# Mutating a minibinder against a NifU family protein

The target is a NifU family protein from Fructobacillus.

Target sequence: MTNANLDNLYRQVLIDYAKNPHNYQKPLPADAVQVEKYNPSCGDIIQIKAQVVADTIEDISFDGNGCAISMAAASMLTDLLRGETLAGAKELLEKFSAMLVTDEEADPALGELALMQGVRKFPTRMKCATLASHATLAVINQVEEEQ

Starting binder sequence: NSPAERAARDERFIPAFMLLHEYKQRKYRGELSPGEDAEYRRTLTEGLAAIRDHPLYEIIAGILRRA

A model of the two together, with the target as the first chain:
């Protein structure tokens, strides 16, 4: 996205999610799996919790404290992954990672997370954008190890 | 392909995306009556048709389908 008006649109959306996050501090059952990750460069902390039933992410929430990018990414990611199978969620996380490291257009399956593609121009923001995805992958791996 | 053509596509895209974002946020907060929900979806469907050739069309269409 090279248009200044599109960059302003992107920024507006991220700020709105940071102020009005989705799935933030939503209570889940006590047996939900949770993982916390932090970004030592800036001190951002994101915790992902997921209730998985029969290989499906029935519900997913996040907690933590971070910059607008970290909070917005967690909001959009938890919206995207709610209802996905573990395999489907891993595929989406791989597409998200690929979007950040290549010049190819984002896969439409990423939905709003595709707005994060501008982050690849700013390597210092990459850790902010990926913190929630790393935490979510760790949750998925933990659930799969317990099966 | 020209800068003018890209700018024209973006001019149509920006209002459609802002409306979609507004819809999603209000829907998430439970602020929409069934009639308002239907009106947003109708208007967004028309707006998407107007931007079918935009490089980000499939992303926007996907967001609306999930909403």
């Amino acid at each position: 996205m090279t248009n200044a008006n599109l960059d302003n649109l992107y920024r507006q959306v991220l700020i709105d999610y940071a102020k009005n996050p989705h799935n933030y501090q939503k209570p889940l059952p006590a047996d939900a799996v949770q993982v916390e990750k932090y970004n030592p460069s800036c001190g951002d902390i994101i915790q992902i919790k997921a209730q998985v039933v029969a290989d499906t992410i029935e519900d997913i929430s996040f907690d933590g404290n971070g910059c607008a990018i970290s909070m917005a990414a967690a909001s959009m990611l938890t919206d995207l992954l709610r209802g996905e199978t573990l395999a489907g969620a891993k595929e989406l996380l791989e597409k998200f990672s690929a979007m950040l490291v290549t010049d190819e257009e984002a896969d439409p399956a990423l939905g709003e997370l595709a707005l994060m593609q501008g982050v690849r121009k700013f390597p210092t923001r990459m850790k902010c954008a990926t913190l929630a995805s790393h935490a979510t992958l760790a949750v998925i791996n933990q659930v799969e190890e317990e099966q | 392909n020209s800068p003018a053509e890209r700018a024209a596509r973006d001019e149509r895209f920006i209002p459609a995306f802002m409306l979609l974002h507004e819809y999603k946020q209000r829907k998430y907060r439970g602020e929409l009556s069934p009639g308002e929900d239907a009106e947003y979806r109708r208007t967004l469907t028309e707006g998407l048709a107007a931007i079918r050739d935009h490089p980000l069309y499939e992303i926007i269409a996907g967001i609306l389908r999930r909403a």

Every structure and binding effect described here is a computational prediction, not a measurement.

## Variant 1: Y28->R

Y28, in binder helix 1, rests against target H22 and hydrogen-bonds to the backbone of target N23. How does an arginine variant stack up against the starting design?

Result: Far behind it in predicted binding, with no reliable bound structure. Arginine probably cannot reproduce the pairing of a flat ring with a well-placed hydroxyl. The starting design remains the current lead.

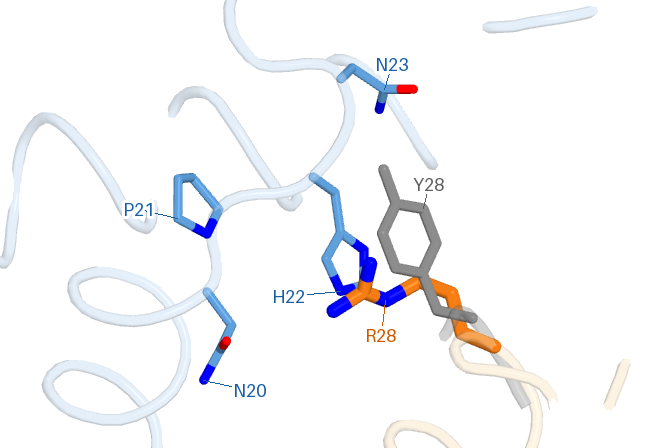
Y28->R is shown with the old side chain in gray, the new one in orange, and target N20, P21, H22 and N23 in blue. Throughout, dashed lines are the polar contacts of just the one model drawn; some don't hold up in repeat predictions, and the text doesn't count them.

## Variant 2: R66->Y

R66, in binder helix 3, only grazes target L80, A109 and G111. Will the target be bound less tightly with tyrosine here?

Result: Yes, less tightly, according to the prediction. The binder's placement becomes uncertain, so the cause is unclear, though a rigid ring may fit this spot poorly.

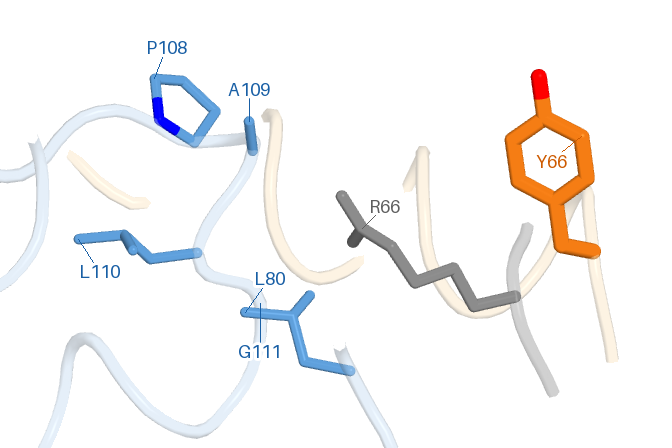
R66->Y is shown near target L80, A109 and G111.

## Variant 3: Q25->R + I63->M

Binder Q25, in helix 1, hydrogen-bonds to target H22, while binder I63, in helix 3, lies against target G111 and E112. Does this variant lose affinity?

Result: Yes, predicted affinity is lost, and no dependable complex emerges. Either longer, more flexible side chain could disturb a close fit, but their effects cannot be separated.

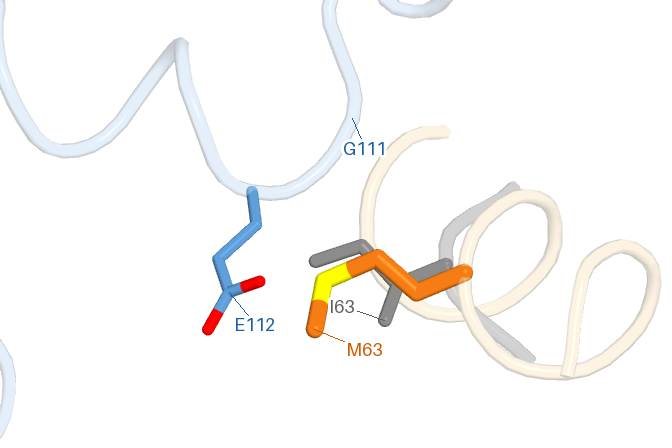
I63->M is shown beside target G111 and E112.

## Variant 4: Y28->V + R66->I

Two branched hydrophobic residues replace binder Y28, which engages target H22 and N23, and binder R66, which brushes target L80, A109 and G111. Does the pair push affinity up or down?

Result: Down, by a large predicted margin, with no settled binding position. Valine has neither the ring nor the hydroxyl of tyrosine, a plausible cause, although the isoleucine may also contribute.

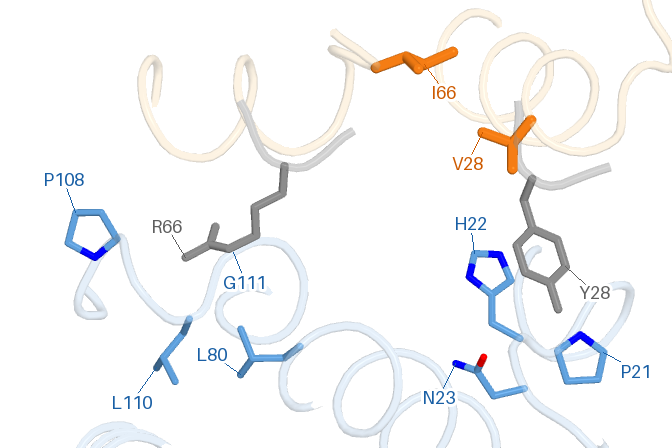
Y28->V + R66->I is shown with target H22, N23, L80 and G111.

## Variant 5: P55->G + E58->Y

Binder P55, in the loop before helix 3, scarcely reaches target E105, and binder E58, within that helix, leans on target P108. Is this a gain-of-affinity pair?

Result: No, it reduces computed affinity and leaves the bound arrangement in doubt. Glycine may loosen a loop that proline stiffens, or tyrosine may be awkward to accommodate.

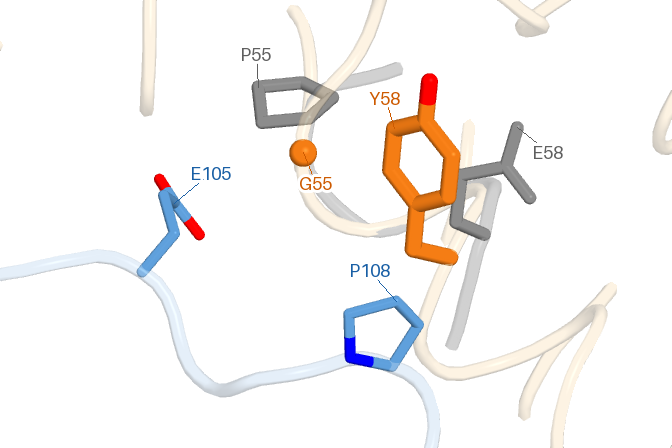
P55->G + E58->Y is shown with target E105 and P108.

## Variant 6: L56->D

L56, in the same binder loop, makes only glancing contact with target Q117. Is binding diminished with aspartate in its place?

Result: No, predicted binding is enhanced, and this variant becomes the current lead. D56 hydrogen-bonds to target Y10, and binder F13 and F17 now also meet that tyrosine. Binder I14 trades target N5 for L9, while binder H21 loses its packing against target D16 and Y17. A carboxylate can accept a hydrogen bond where leucine cannot, which likely helps anchor the loop.

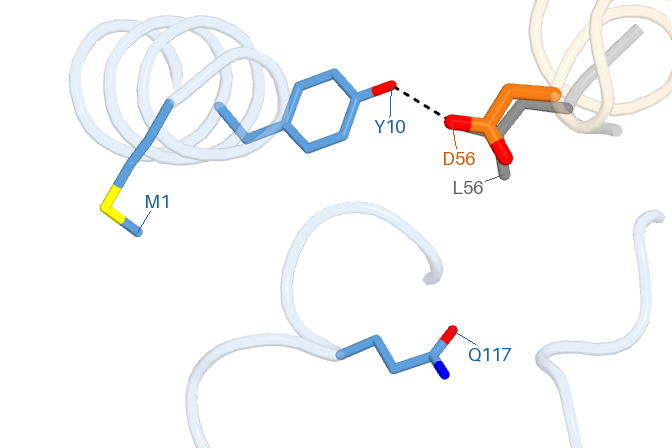
L56->D is shown with target M1, Y10 and Q117.

## Variant 7: D10->Y

D10, early in binder helix 1, sits against target L6. How does a tyrosine variant compare with the current lead?

Result: Behind it in modelled binding. The new tyrosine finds no lasting partner. Binder F13 loses target L6 and Y10, and binder I14 slips from target L9 back to N5. The added bulk seems to unsettle this end of the helix.

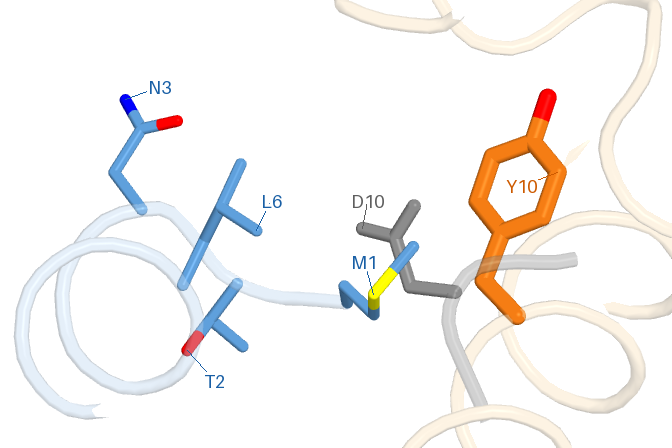
D10->Y is shown near target M1, T2, N3 and L6.

## Variant 8: F13->W

Binder F13, in helix 1, touches target L6 and Y10. Will the target be held less tightly with the larger tryptophan?

Result: Yes, weaker binding is predicted. W13 keeps target L6 but exchanges Y10 for L9. Binder H21 regains packing against target D16, and binder K24 hydrogen-bonds to target Y17. However, hydrogen bonds from binder Q25 to target Y17 and from binder R66 to the target L80 backbone disappear. The bigger ring may shift how the whole binder sits.

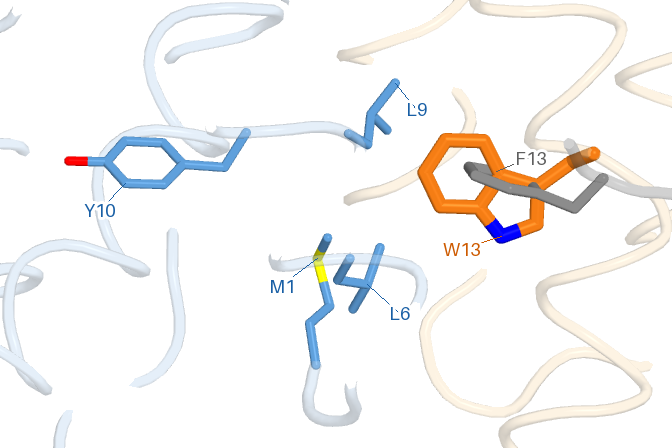
F13->W is shown with target L6, L9 and Y10.

## Variant 9: Y28->F

Phenylalanine removes only the hydroxyl from binder Y28, the residue that contacts target H22 and bonds to the target N23 backbone. Does the variant lose affinity?

Result: Yes, computed affinity falls, and the binder cannot be placed reliably. A ring alone appears insufficient. Together with the arginine and valine variants, this suggests that tyrosine's hydrogen bond helps hold the helix in position.

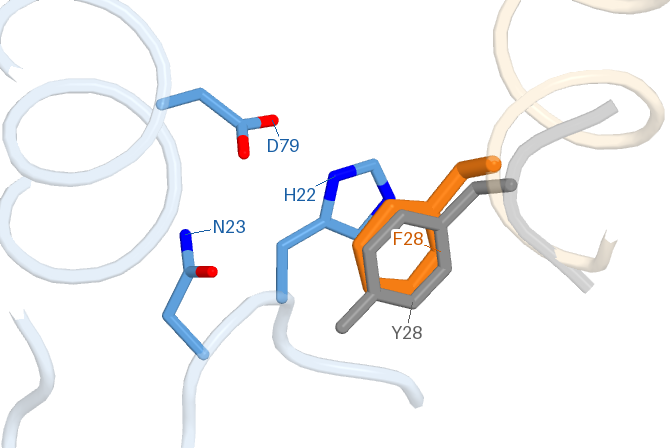
Y28->F is shown with target H22, N23 and D79.

## Variant 10: D37->E + E58->K

Binder D37, in helix 2, has no stable contact with the target, and binder E58 rests on target P108. Would you expect lengthening the first and reversing the charge of the second to move affinity up or down?

Result: Up, in the prediction, and both mutations join D56 in the current lead. E37 still has no regular partner and K58 still rests on target P108, so the contacts do not explain the gain.

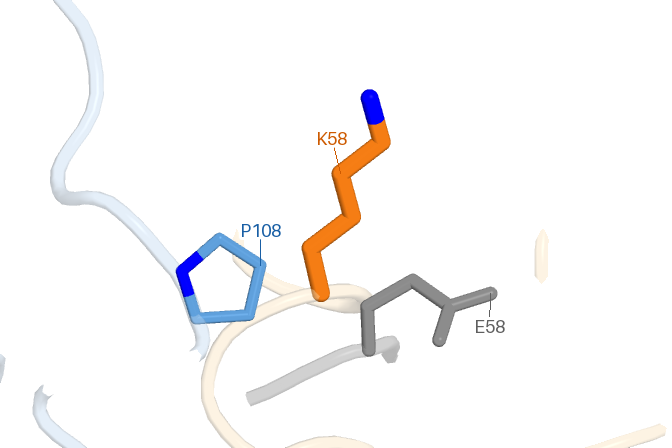
E58->K is shown beside target P108.

## Variant 11: F13->A + R66->L

Binder F13 contacts target L6 and Y10. In the current lead, binder R66 lies against target L80, hydrogen-bonds to the backbones of target L80 and A109, and forms a salt bridge with target E84. Do two smaller side chains bring a gain in affinity?

Result: Yes, predicted affinity improves greatly, and the current lead takes on both mutations. A13 just brushes target L6, and L66 settles against target A109. Binder F17 adds a contact with target L6, and binder I63 adds one with target L115. Less bulk may let these hydrophobic neighbours seat better, but neither mutation can be credited alone.

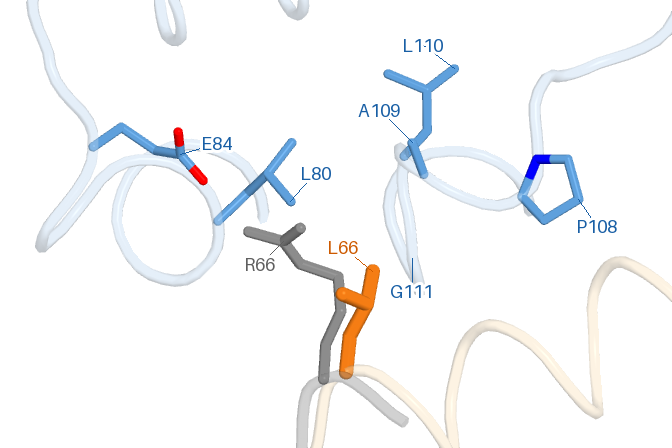
R66->L is shown with target L80, E84 and A109.

## Variant 12: F17->M

F17, in binder helix 1, nestles among target L6, L9, Y10, V13 and L115. Is binding diminished in the methionine variant?

Result: Yes, modelled binding is sharply diminished. M17 retains only target L9 and Y10. Methionine is hydrophobic too, but its slim, flexible chain apparently cannot fill the space as a broad phenyl ring does.

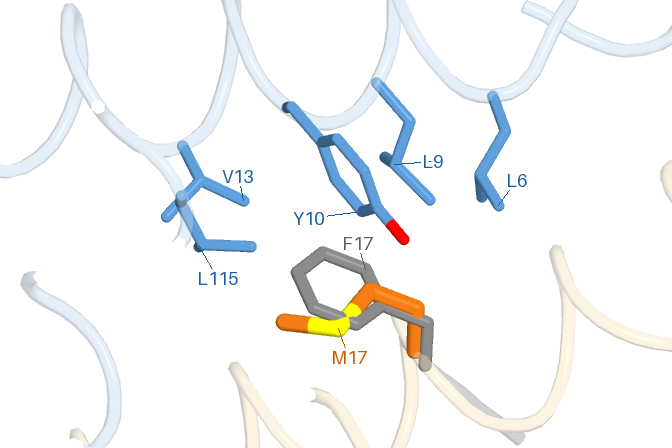
F17->M is shown among target L6, L9, Y10, V13 and L115.

## Variant 13: Q25->Y + L66->D

Binder Q25 hydrogen-bonds to target Y17 and H22 and also lies against that tyrosine, while binder L66 touches target A109. Where does this variant stand against the current lead?

Result: Far behind it in predicted binding. Neither new residue keeps a stable contact, and binder Y28 loses its bond to the target N23 backbone. Tyrosine may be too bulky for glutamine's polar site, and aspartate may be ill suited to a nonpolar contact. Their shares of the loss are unknown.

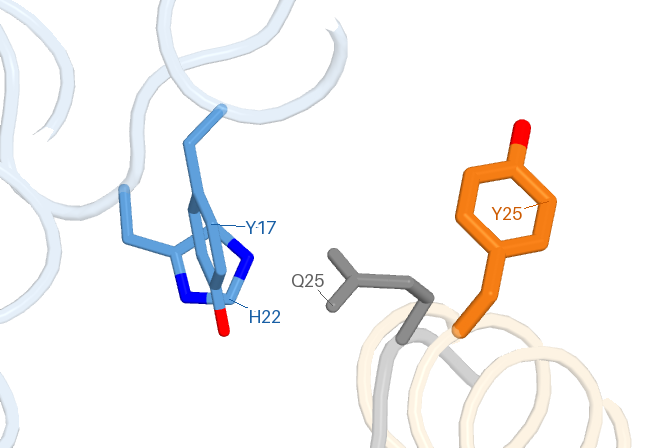
Q25->Y is shown with target Y17 and H22.

## Variant 14: K58->E

Binder K58 now only skims target P108, and this mutation restores the original glutamate. Will the target be bound less tightly?

Result: No, about equally tightly in the prediction, and the current lead keeps K58. E58 touches target P108 just as lightly, so charge here seems to matter little in this design. That hints at a role for D37->E in variant 10, though the binder has since changed elsewhere.

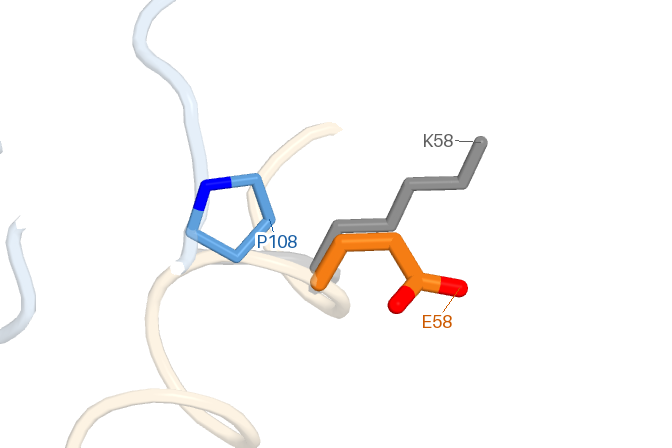
K58->E is shown beside target P108.

## Variant 15: E11->W + A13->S

In binder helix 1, E11 has no persistent target contact, and A13 lightly touches target L6. Does this variant lose affinity?

Result: Yes, a great deal of predicted affinity is lost, and no trustworthy bound structure remains. The sparse original contacts do not explain this. Serine favors helices less than alanine does, and tryptophan adds considerable bulk, so either might disturb the helix or its seating.

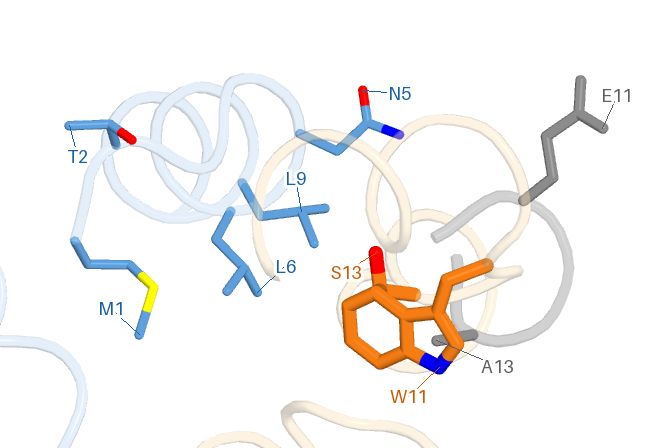
E11->W + A13->S is shown near target N5, L6 and L9.

## Variant 16: H21->M + K24->H

Further along binder helix 1, H21 meets target V13, and K24 lies against target E112 and forms a salt bridge with it. Do these mutations send affinity up or down?

Result: Down, steeply, in the prediction, with the binding position unresolved. Histidine is shorter than lysine and mostly neutral, so the salt bridge is probably lost. Replacing the H21 ring may carry its own cost.

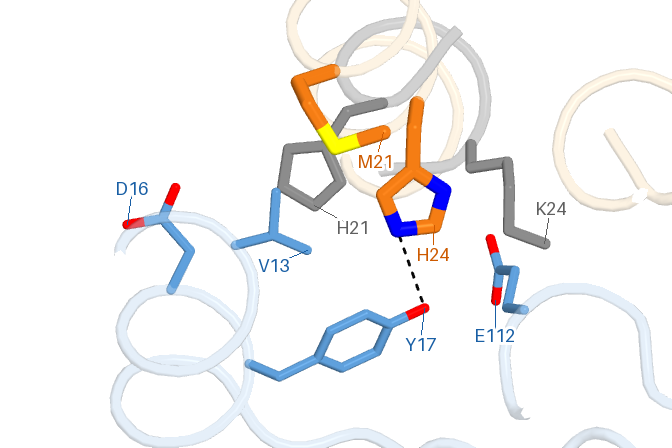
H21->M + K24->H is shown with target V13, D16, Y17 and E112.

## Variant 17: F17->Y

This mutation adds a hydroxyl to binder F17, whose ring contacts target L6, L9, Y10, V13 and L115. Is it a gain-of-affinity substitution?

Result: No, it greatly reduces computed affinity, and no convincing complex forms. The hydroxyl likely lacks room or a hydrogen-bond partner in this largely nonpolar pocket. Taken with the methionine variant, this points to a need for both the shape and the hydrophobicity of phenylalanine.

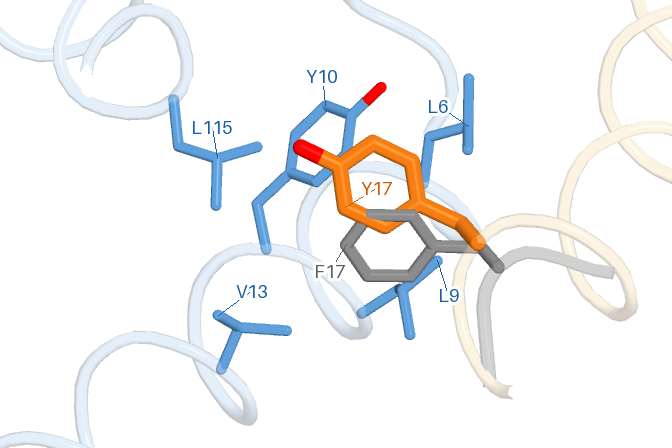
F17->Y is shown among target L6, L9, Y10, V13 and L115.

## Variant 18: K24->I + H54->Y

Binder K24 pairs with the negative charge of target E112, and binder H54, in the loop, rests on target L6. Is binding diminished when both are replaced?

Result: Yes, predicted binding is heavily diminished, and the binder's position is uncertain. Isoleucine cannot form a salt bridge, and tyrosine may crowd the loop. Both variants lacking K24 fare badly, which suggests that its charge matters, but each carries a second mutation.

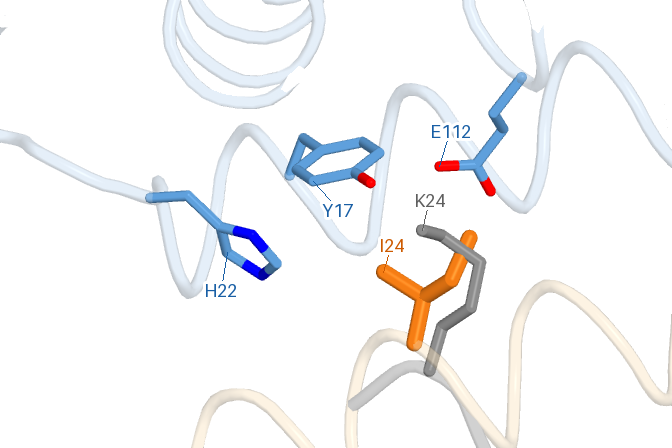
K24->I is shown with target Y17, H22 and E112.

## The final design: F13->A + D37->E + L56->D + E58->K + R66->L

The best design overall is variant 11, which also carries the mutations of variants 6 and 10. Its predicted binding is far better than that of the starting design, and its interface is modelled with confidence.

Final binder sequence: NSPAERAARDERAIPAFMLLHEYKQRKYRGELSPGEEAEYRRTLTEGLAAIRDHPDYKIIAGILRLA

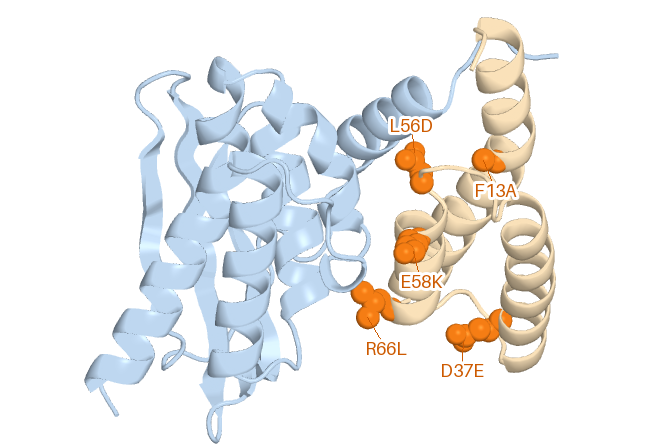
The whole final complex is shown with the target in pale blue, the binder in pale orange, and side chains that differ from the start as orange spheres.

## What this target wants from a binder

The predictions favor a hydrophobic center built on phenylalanine at binder position 17, fitted among target L6, L9, Y10, V13 and L115. Binder I14 and M18 add nonpolar contact with target L9. From helix 3, binder I59, I63 and L66 cover a target surface that includes A109, A114 and L115.

Around that center, they favor specific polar partners on the binder: aspartate at 56 for target Y10, and tyrosine at 28 for target H22 and the N23 backbone. Lysine at 24 for target E112, glutamine at 25 for target Y17 and H22, and alanine at 13 together with leucine at 66 also appear preferred, though that evidence comes from paired mutations. Position 58 accepts lysine or glutamate.

The predictions argue against extra aromatic bulk at binder positions 10, 13 and 66, against methionine or tyrosine at 17, and against removing the hydroxyl at 28. A hydroxyl seems to help where the target offers it a partner and to hurt within the hydrophobic center.